The target was a mycothiol-dependent maleylpyruvate isomerase metal-binding domain-containing protein from Mycobacteriales.

Target sequence: MRLRTAERDRVFDAVAHERRGIADLIDGLTPEQLATPSLCGGWDVKTVAAHLVSDFLDGFRGFLVSGIRHGNMDKGIDALARRRAQAPAAEIAETLRTRAEFRLSPPVTGPLAGLTDVLVHGADIRIPLGLAHRPDPANVAWVLDFLAGRTQFGFFPQRRLRGLALHDGDTGRTWGAGQEIRGPGVALMLAVCGRTVALDRLTGPGVTVLRSRLT

Starting minibinder sequence: SIKERIKELIKKITYIGSIVFIASYVGPDLQGKEYEEVSRLNKKLRKLVKEFLKELKKWKKEN

The predicted pose of the binder on its target:
């Protein structure tokens, strides 16, 4: 999806807002809370936050080099995140806060990849801690446009959603066609991204289908 | 030319790298069929990087 200049600015503002929210959250967590497993498998809460600062400190070039070195992009990103997680939590939070305005726009995918990153990982941190995660429904809808829209990345969100229709109860918006999945936009976003715990907040005949594809 | 080949390789590396990058962000469900596709793209990326370095070395010798 191509964004106009004003829309790009609003996306970066939303990203900055979420980065500051995560920074403030991290500052207030105990060591035990920081060590809590996140929704992102293999990472604790601290490591998720560290991954978010890796976006600026290592950048696309760093991720590419690390992915090549480790033979797999997942392993490359994991290695960088674990390295950044060695820093004190206060330093991670400060970097998120001071760099909140950084305009992350990966090649090809653009600013909505960055918005997806902060909104999904914001939930990865908050949900295991029992904290509310209530991003702006309009921002979640933008992420769903990116993940579930007609974008031709030829990639797994579209294949995962084949034959399914997503209905966002917060905005009334829909994506796809077929067996329906209904619920809060945040739950739709998380389920599309493989966070199976979010399926418990969704209803409709498509939920069973998506669950089987994710497990 | 060697220079045009290098530019072409940079474009391919950037495109493939960007796609693999976002797939790795989406999370832990990459182990099934989608993990295999990411692995395939990672292999293609490594091949392109090797070719890029070979062409770059060749260009340096001629300049």
């Amino acid at each position: 999806m191509r964004l106009r200049t004003a829309e790009r600015d609003r996306v970066f503002d939303a990203v900055a807002h979420e980065r500051r929210g995560i920074a403030d959250l991290i500052d207030g967590l105990t060591p035990e809370q920081l060590a809590t497993p996140s929704l992102c498998g293999g990472w604790d809460v601290k490591t998720v936050a560290a991954h978010l600062v890796s976006d600026f400190l290592d950048g696309f070039r760093g991720f590419l080099v690390s992915g090549i070195r480790h033979g797999n992009m997942d392993k490359g990103i994991d290695a960088l995140a674990r390295r950044r997680a060695q820093a004190p939590a206060a330093e991670i939070a400060e970097t998120l806060r001071t760099r909140a305005e950084f305009r992350l726009s990966p090649p090809v995918t653009g600013p909505l990849a960055g918005l997806t990153d902060v909104l999904v990982h914001g939930a990865d941190i908050r949900i295991p801690l029992g904290l509310a995660h209530r991003p702006d429904p309009a921002n979640v809808a933008w992420v769903l446009d990116f993940l579930a829209g007609r974008t031709q990345f030829g990639f797994f969100p579209q294949r995962r959603l084949r034959g399914l229709a997503l209905h966002d109860g917060d905005t009334g918006r829909t994506w796809g066609a077929g067996q329906e999945i209904r619920g809060p936009g945040v739950a739709l976003m998380l389920a599309v991204c493989g966070r199976t715990v979010a399926l418990d907040r969704l209803t409709g005949p498509g939920v069973t289908v998506l669950r089987s594809r994710l497990t | 030319s060697i220079k045009e080949r290098i530019k072409e390789l940079i474009k391919k590396i950037t495109y493939i790298g960007s796609i693999v990058f976002i797939a790795s962000y989406v999370g832990p469900d990459l182990q099934g069929k989608e993990y295999e596709e990411v692995s395939r793209l990672n292999k293609k990326l490594r091949k392109l990087v090797k070719e890029f370095l070979k062409e770059l070395k060749k260009w340096k010798k001629e300049n």

All structures and mutational effects described here were computed, and none was measured experimentally.

## Variant 1: V49→M

The mutation V49→M, in the binder's second helix, left the modelled interaction essentially unchanged. Valine rested against target I68, and the longer methionine reached L64 as well. Extending this hydrophobic contact brought no evident benefit, so the starting sequence remained the best design so far.

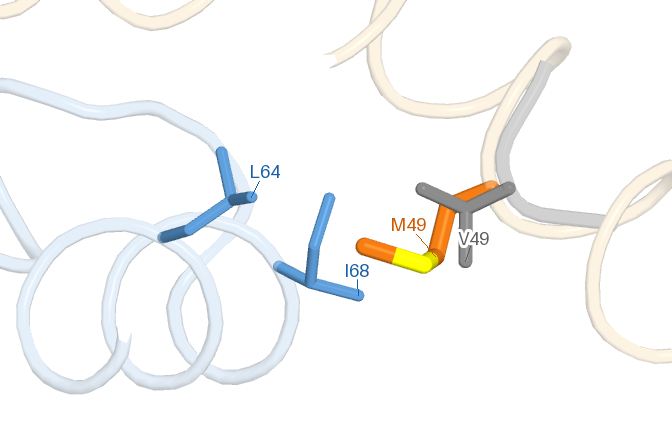
V49→M beside target L64 and I68, with the old side chain in gray, the new one in orange and target residues in blue. The close-ups each come from a single predicted structure, whose polar contacts are dashed; a bond that most other predictions lack is treated as absent in the text.

## Variant 2: I22→F

With I22→F in the first helix, the modelled interface improved. Isoleucine had touched target T109 and F146, whereas phenylalanine also reached A113, L147, F153 and F156. The larger ring probably filled this mostly nonpolar pocket more completely. Nearby, binder Y25 gained a hydrogen bond to target D117, while binder V26 lost contact with target C193. F22 was carried forward.

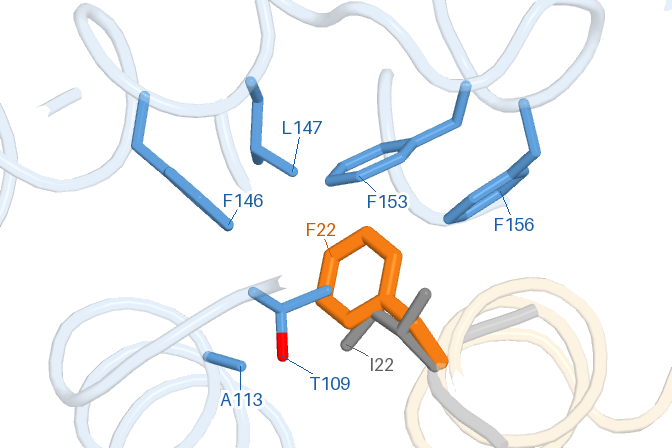
I22→F among target T109, A113, F146, L147, F153 and F156.

## Variant 3: F21→D and F22→I

Combining F21→D with the reversion F22→I, both in the first helix, made little difference to the modelled interaction. Binder F21 had lain against target F60, F63, M73, I77 and P106, but aspartate only grazed F63, M73 and I77. Binder I22 again reached just T109 and F146 of the target.

New hydrogen bonds from the backbone of binder Y25 and V26 to target R195 and R160, respectively, may have offset the lost packing. The contacts did not clearly explain this tolerance, however, and neither mutation was kept.

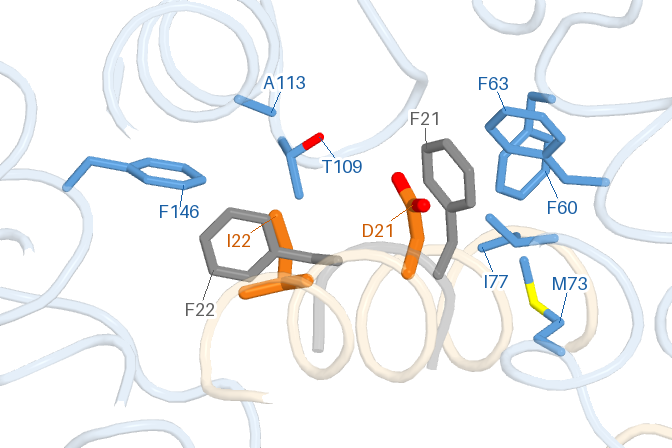
F21→D and F22→I with target F60, F63, M73, I77, T109, A113 and F146.

## Variant 4: G27→Q

The modelled interaction became stronger with G27→Q, in the loop between the binder's helices. Glycine, lacking a side chain, had only skimmed target C193 and R195. Glutamine leaned on target F156 and formed a hydrogen bond with R160, whose guanidinium group is a good donor for an amide oxygen. Binder V26 and P28 also gained contacts with target C193 and W43, respectively, suggesting a better seated loop. Q27 joined F22 in the best design so far.

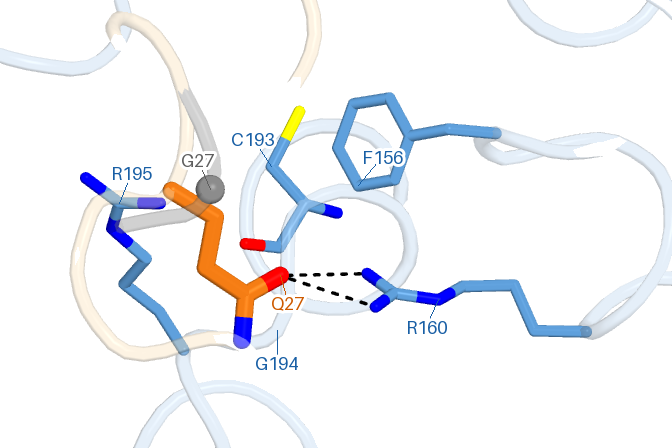
G27→Q near target F156, R160, C193, G194 and R195.

## Variant 5: E37→D

Shortening an acidic side chain in the second helix, E37→D, had no appreciable effect on the modelled interface. Both residues touched target F155, and aspartate added a salt bridge to R159. Such ion pairs can yield little net gain because both charges must shed water to meet. E37 was retained.

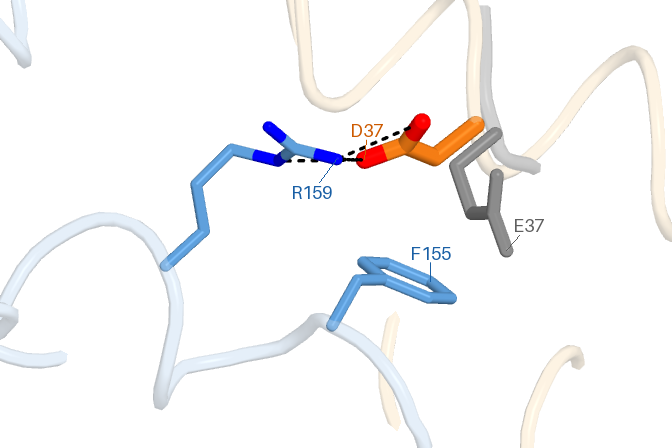
E37→D alongside target F155 and R159.

## Variant 6: L30→K

The loop mutation L30→K weakened the modelled interaction. Leucine had covered part of target F156, while lysine gave up that contact and made only a glancing approach to D74. Binder F22 also lost F156, and binder F21 lost target F60 and M73. Despite some gains elsewhere, a charged side chain appeared to be a poor substitute for leucine against an aromatic surface, and L30 stayed.

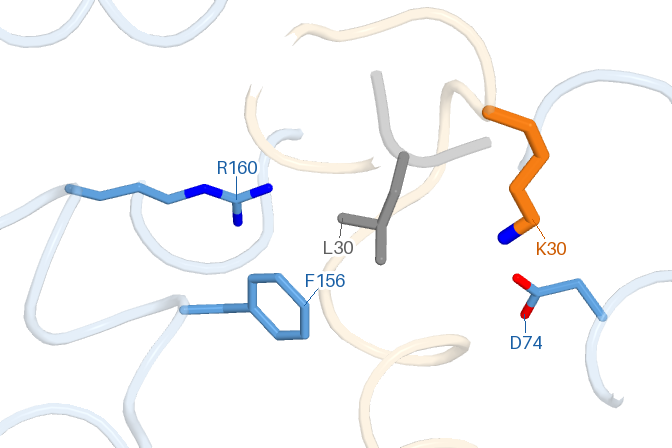
L30→K with target D74, F156 and R160.

## Variant 7: Q27→Y

After Q27→Y in the loop, the modelled interaction was about as strong as in the best design so far. Tyrosine exchanged glutamine's contact with target F156 and hydrogen bond to R160 for packing against P157, R160 and C193. The hydrogen bond thus seemed replaceable by other contacts, though without advantage. Q27 was kept.

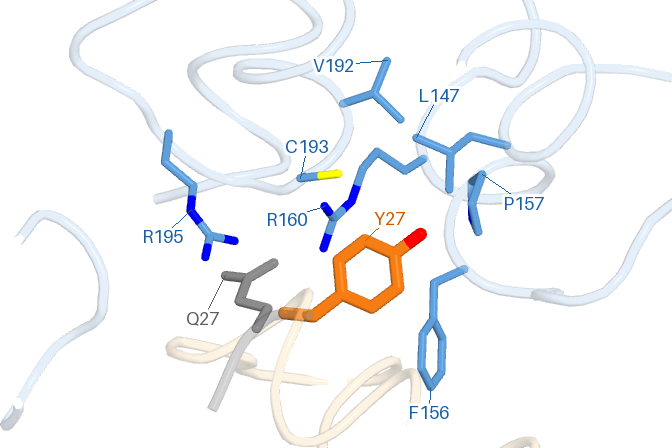
Q27→Y among target F156, P157, R160 and C193.

## Variant 8: F21→Y

The modelled interface held steady when F21→Y added a hydroxyl group in the first helix. The ring stayed against target F60, F63 and I77, exchanged M73 for P106, and formed a hydrogen bond to D55 through its hydroxyl. That bond may merely have repaid the cost of placing a polar group in largely hydrophobic surroundings. The mutation was not adopted.

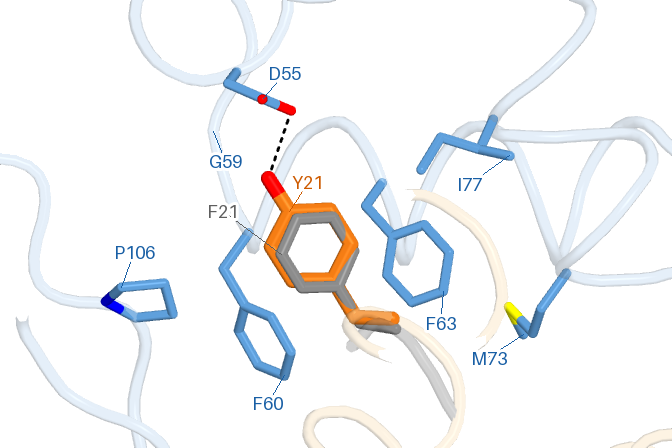
F21→Y beside target D55, F60, F63, M73, I77 and P106.

## Variant 9: V26→D

With V26→D, at the end of the first helix, the modelled interface deteriorated sharply. Valine had sat against target F156 and C193, with its backbone hydrogen-bonded to R195. No reliable bound arrangement was predicted for the variant, so its contacts could not be assessed. A plausible cause was the cost of burying a carboxylate at a site suited to a nonpolar side chain. V26 remained in place.

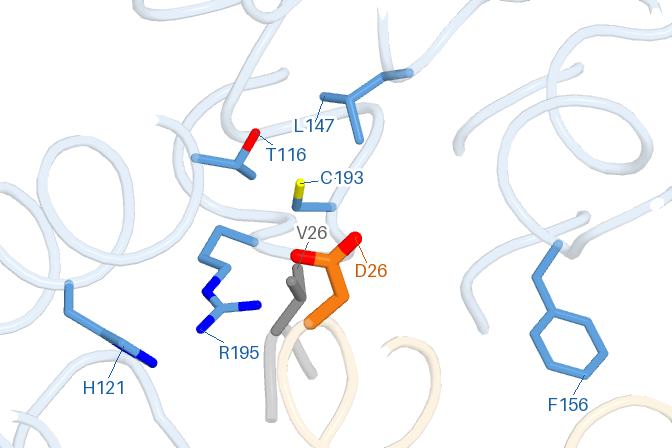
The site of V26→D, with target T116, H121, L147, F156, C193 and R195.

## Variant 10: L41→V

L41→V, in the second helix, gave a weaker modelled interaction. Both side chains contacted target F155, and binder S24 even gained a hydrogen bond to target D74, so the contacts alone did not explain the decline. Valine is shorter and less favorable in helices than leucine, and either property might have contributed. L41 was preserved.

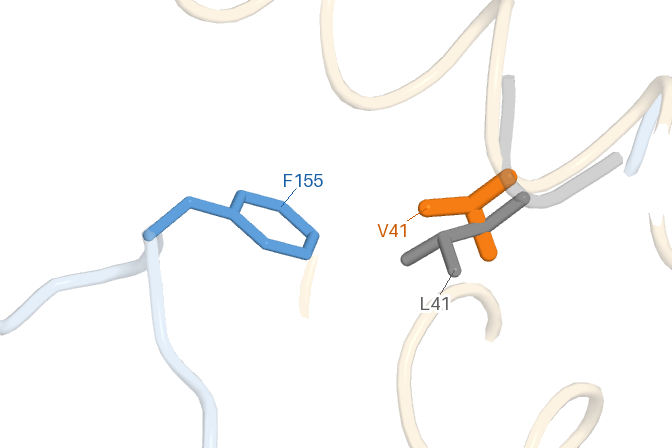
L41→V next to target F155.

## Variant 11: Q27→W

The modelled interface deteriorated when Q27→W was introduced into the loop. Tryptophan lay against target F156, R160 and C193 and hydrogen-bonded to the backbone of V192, in place of glutamine's bond to R160. Meanwhile, binder F22, A23 and S24 lost their respective contacts with target F156, F155 and M73. Since tyrosine had been tolerated, the still bulkier indole may have been accommodated at the expense of the first helix. Q27 again stayed.

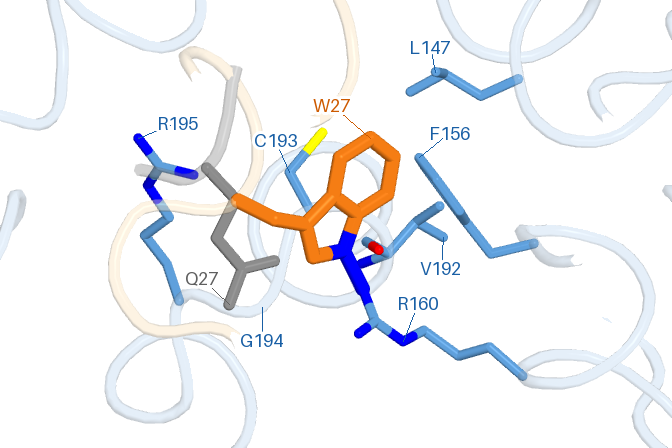
Q27→W among target F156, R160, V192 and C193.

## Variant 12: S24→F

In the first helix, S24→F strengthened the modelled interaction. Serine and phenylalanine both touched target M73 and D74, but the ring presumably covered more surface, and methionine is a favorable partner for aromatic groups. Binder Y25 gained contact with target F63, and binder Y35 met target D74 and hydrogen-bonded to N72. These gains apparently outweighed the packing lost at binder F21, A23 and Q27. F24 was added to the best design so far.

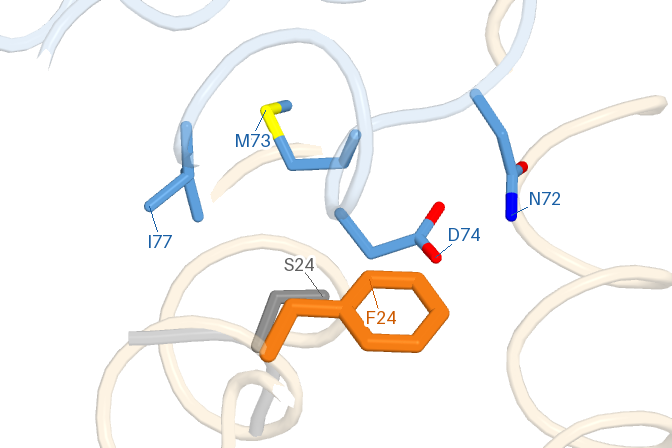
S24→F beside target N72, M73, D74 and I77.

## Variant 13: F22→Y

The modelled interaction became much weaker with F22→Y in the first helix. Tyrosine kept phenylalanine's contacts with target T109 and F146 but lost A113, L147 and F156, meeting F153 and P157 instead. Its hydroxyl found no hydrogen-bonding partner on the target, which suggested that the pocket could not accept the polar group without displacing the ring. F22 was retained.

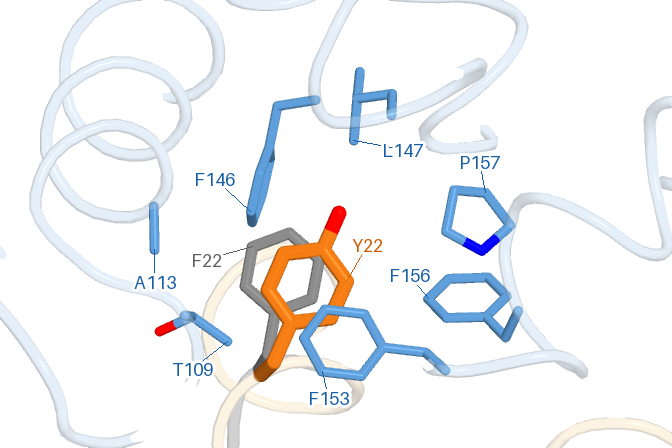
F22→Y among target T109, A113, F146, L147, F153, F156 and P157.

## Variant 14: F21→I

F21→I, in the first helix, improved the modelled interface. In the best design so far, F21 contacted only target F60 and F63, having lost M73 when binder F24 was introduced. Isoleucine kept both and added L64 and M73, perhaps because a compact, branched side chain fitted better near F24. The improvement came even though binder Y25 lost its hydrogen bonds to target D55 and D117. I21 was carried forward.

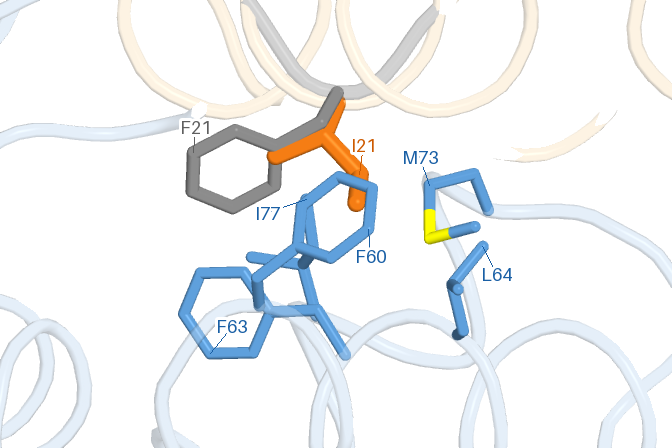
F21→I with target F60, F63, L64, M73 and I77.

## Variant 15: Y25→S and N42→F

Together, Y25→S in the first helix and N42→F in the second made the modelled interaction stronger. Serine gave up tyrosine's packing against target H51, D55, F63 and D117, but its backbone still hydrogen-bonded to H51 and H121. At binder position 42, asparagine's hydrogen bonds to target N72 and the M73 backbone gave way to a ring lying across G67, I68, G71, N72 and M73.

Broader packing at position 42, or less crowding at position 25, could have been responsible. Neither mutation was tested alone, so their contributions could not be separated, and both were kept.

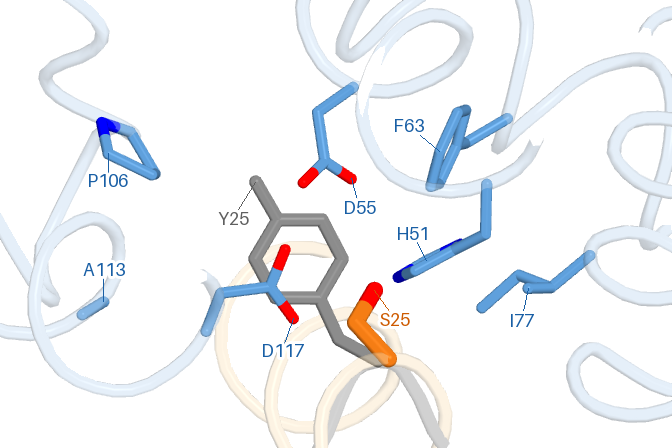
Y25→S near target H51, D55, F63 and D117.

## Final design

Variant 15 was the best design overall, carrying F21→I, I22→F, S24→F, Y25→S, G27→Q and N42→F. Its interface was predicted with confidence, and its modelled interaction was far stronger than that of the starting design.

Final sequence: SIKERIKELIKKITYIGSIVIFAFSVQPDLQGKEYEEVSRLFKKLRKLVKEFLKELKKWKKEN

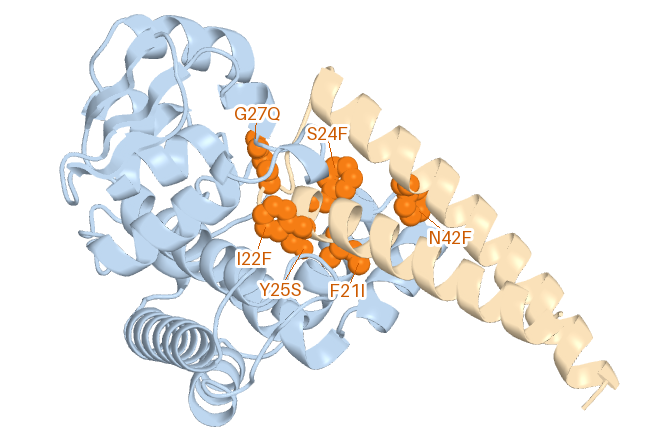
The final complex, with the target in pale blue, the binder in pale orange and side chains that differ from the start as orange spheres.

## What the predictions favored

The predictions favored a largely hydrophobic face on the binder's first helix. Phenylalanine at position 22 suited the pocket around target F146, L147 and F156, and another at position 24 covered target M73 and D74. Position 21 was more permissive, although isoleucine was preferred to phenylalanine once F24 was present. Positions 25 and 26 supplied backbone hydrogen bonds to target H51, H121 and R195, with the nonpolar V26 resting against target C193.

In the binder's loop, the predictions favored glutamine or tyrosine at position 27, near target R160, and leucine at position 30, against target F156. In the second helix, they favored leucine at position 41, against target F155, and phenylalanine at position 42, at least when paired with serine at position 25.

The changes most clearly to avoid were aspartate at binder position 26 and tyrosine at 22, followed by lysine at 30, tryptophan at 27 and valine at 41. An added salt bridge or hydrogen bond did not reliably help. Overall, the predictions favored well-fitted nonpolar side chains that left the packing of the first helix largely intact.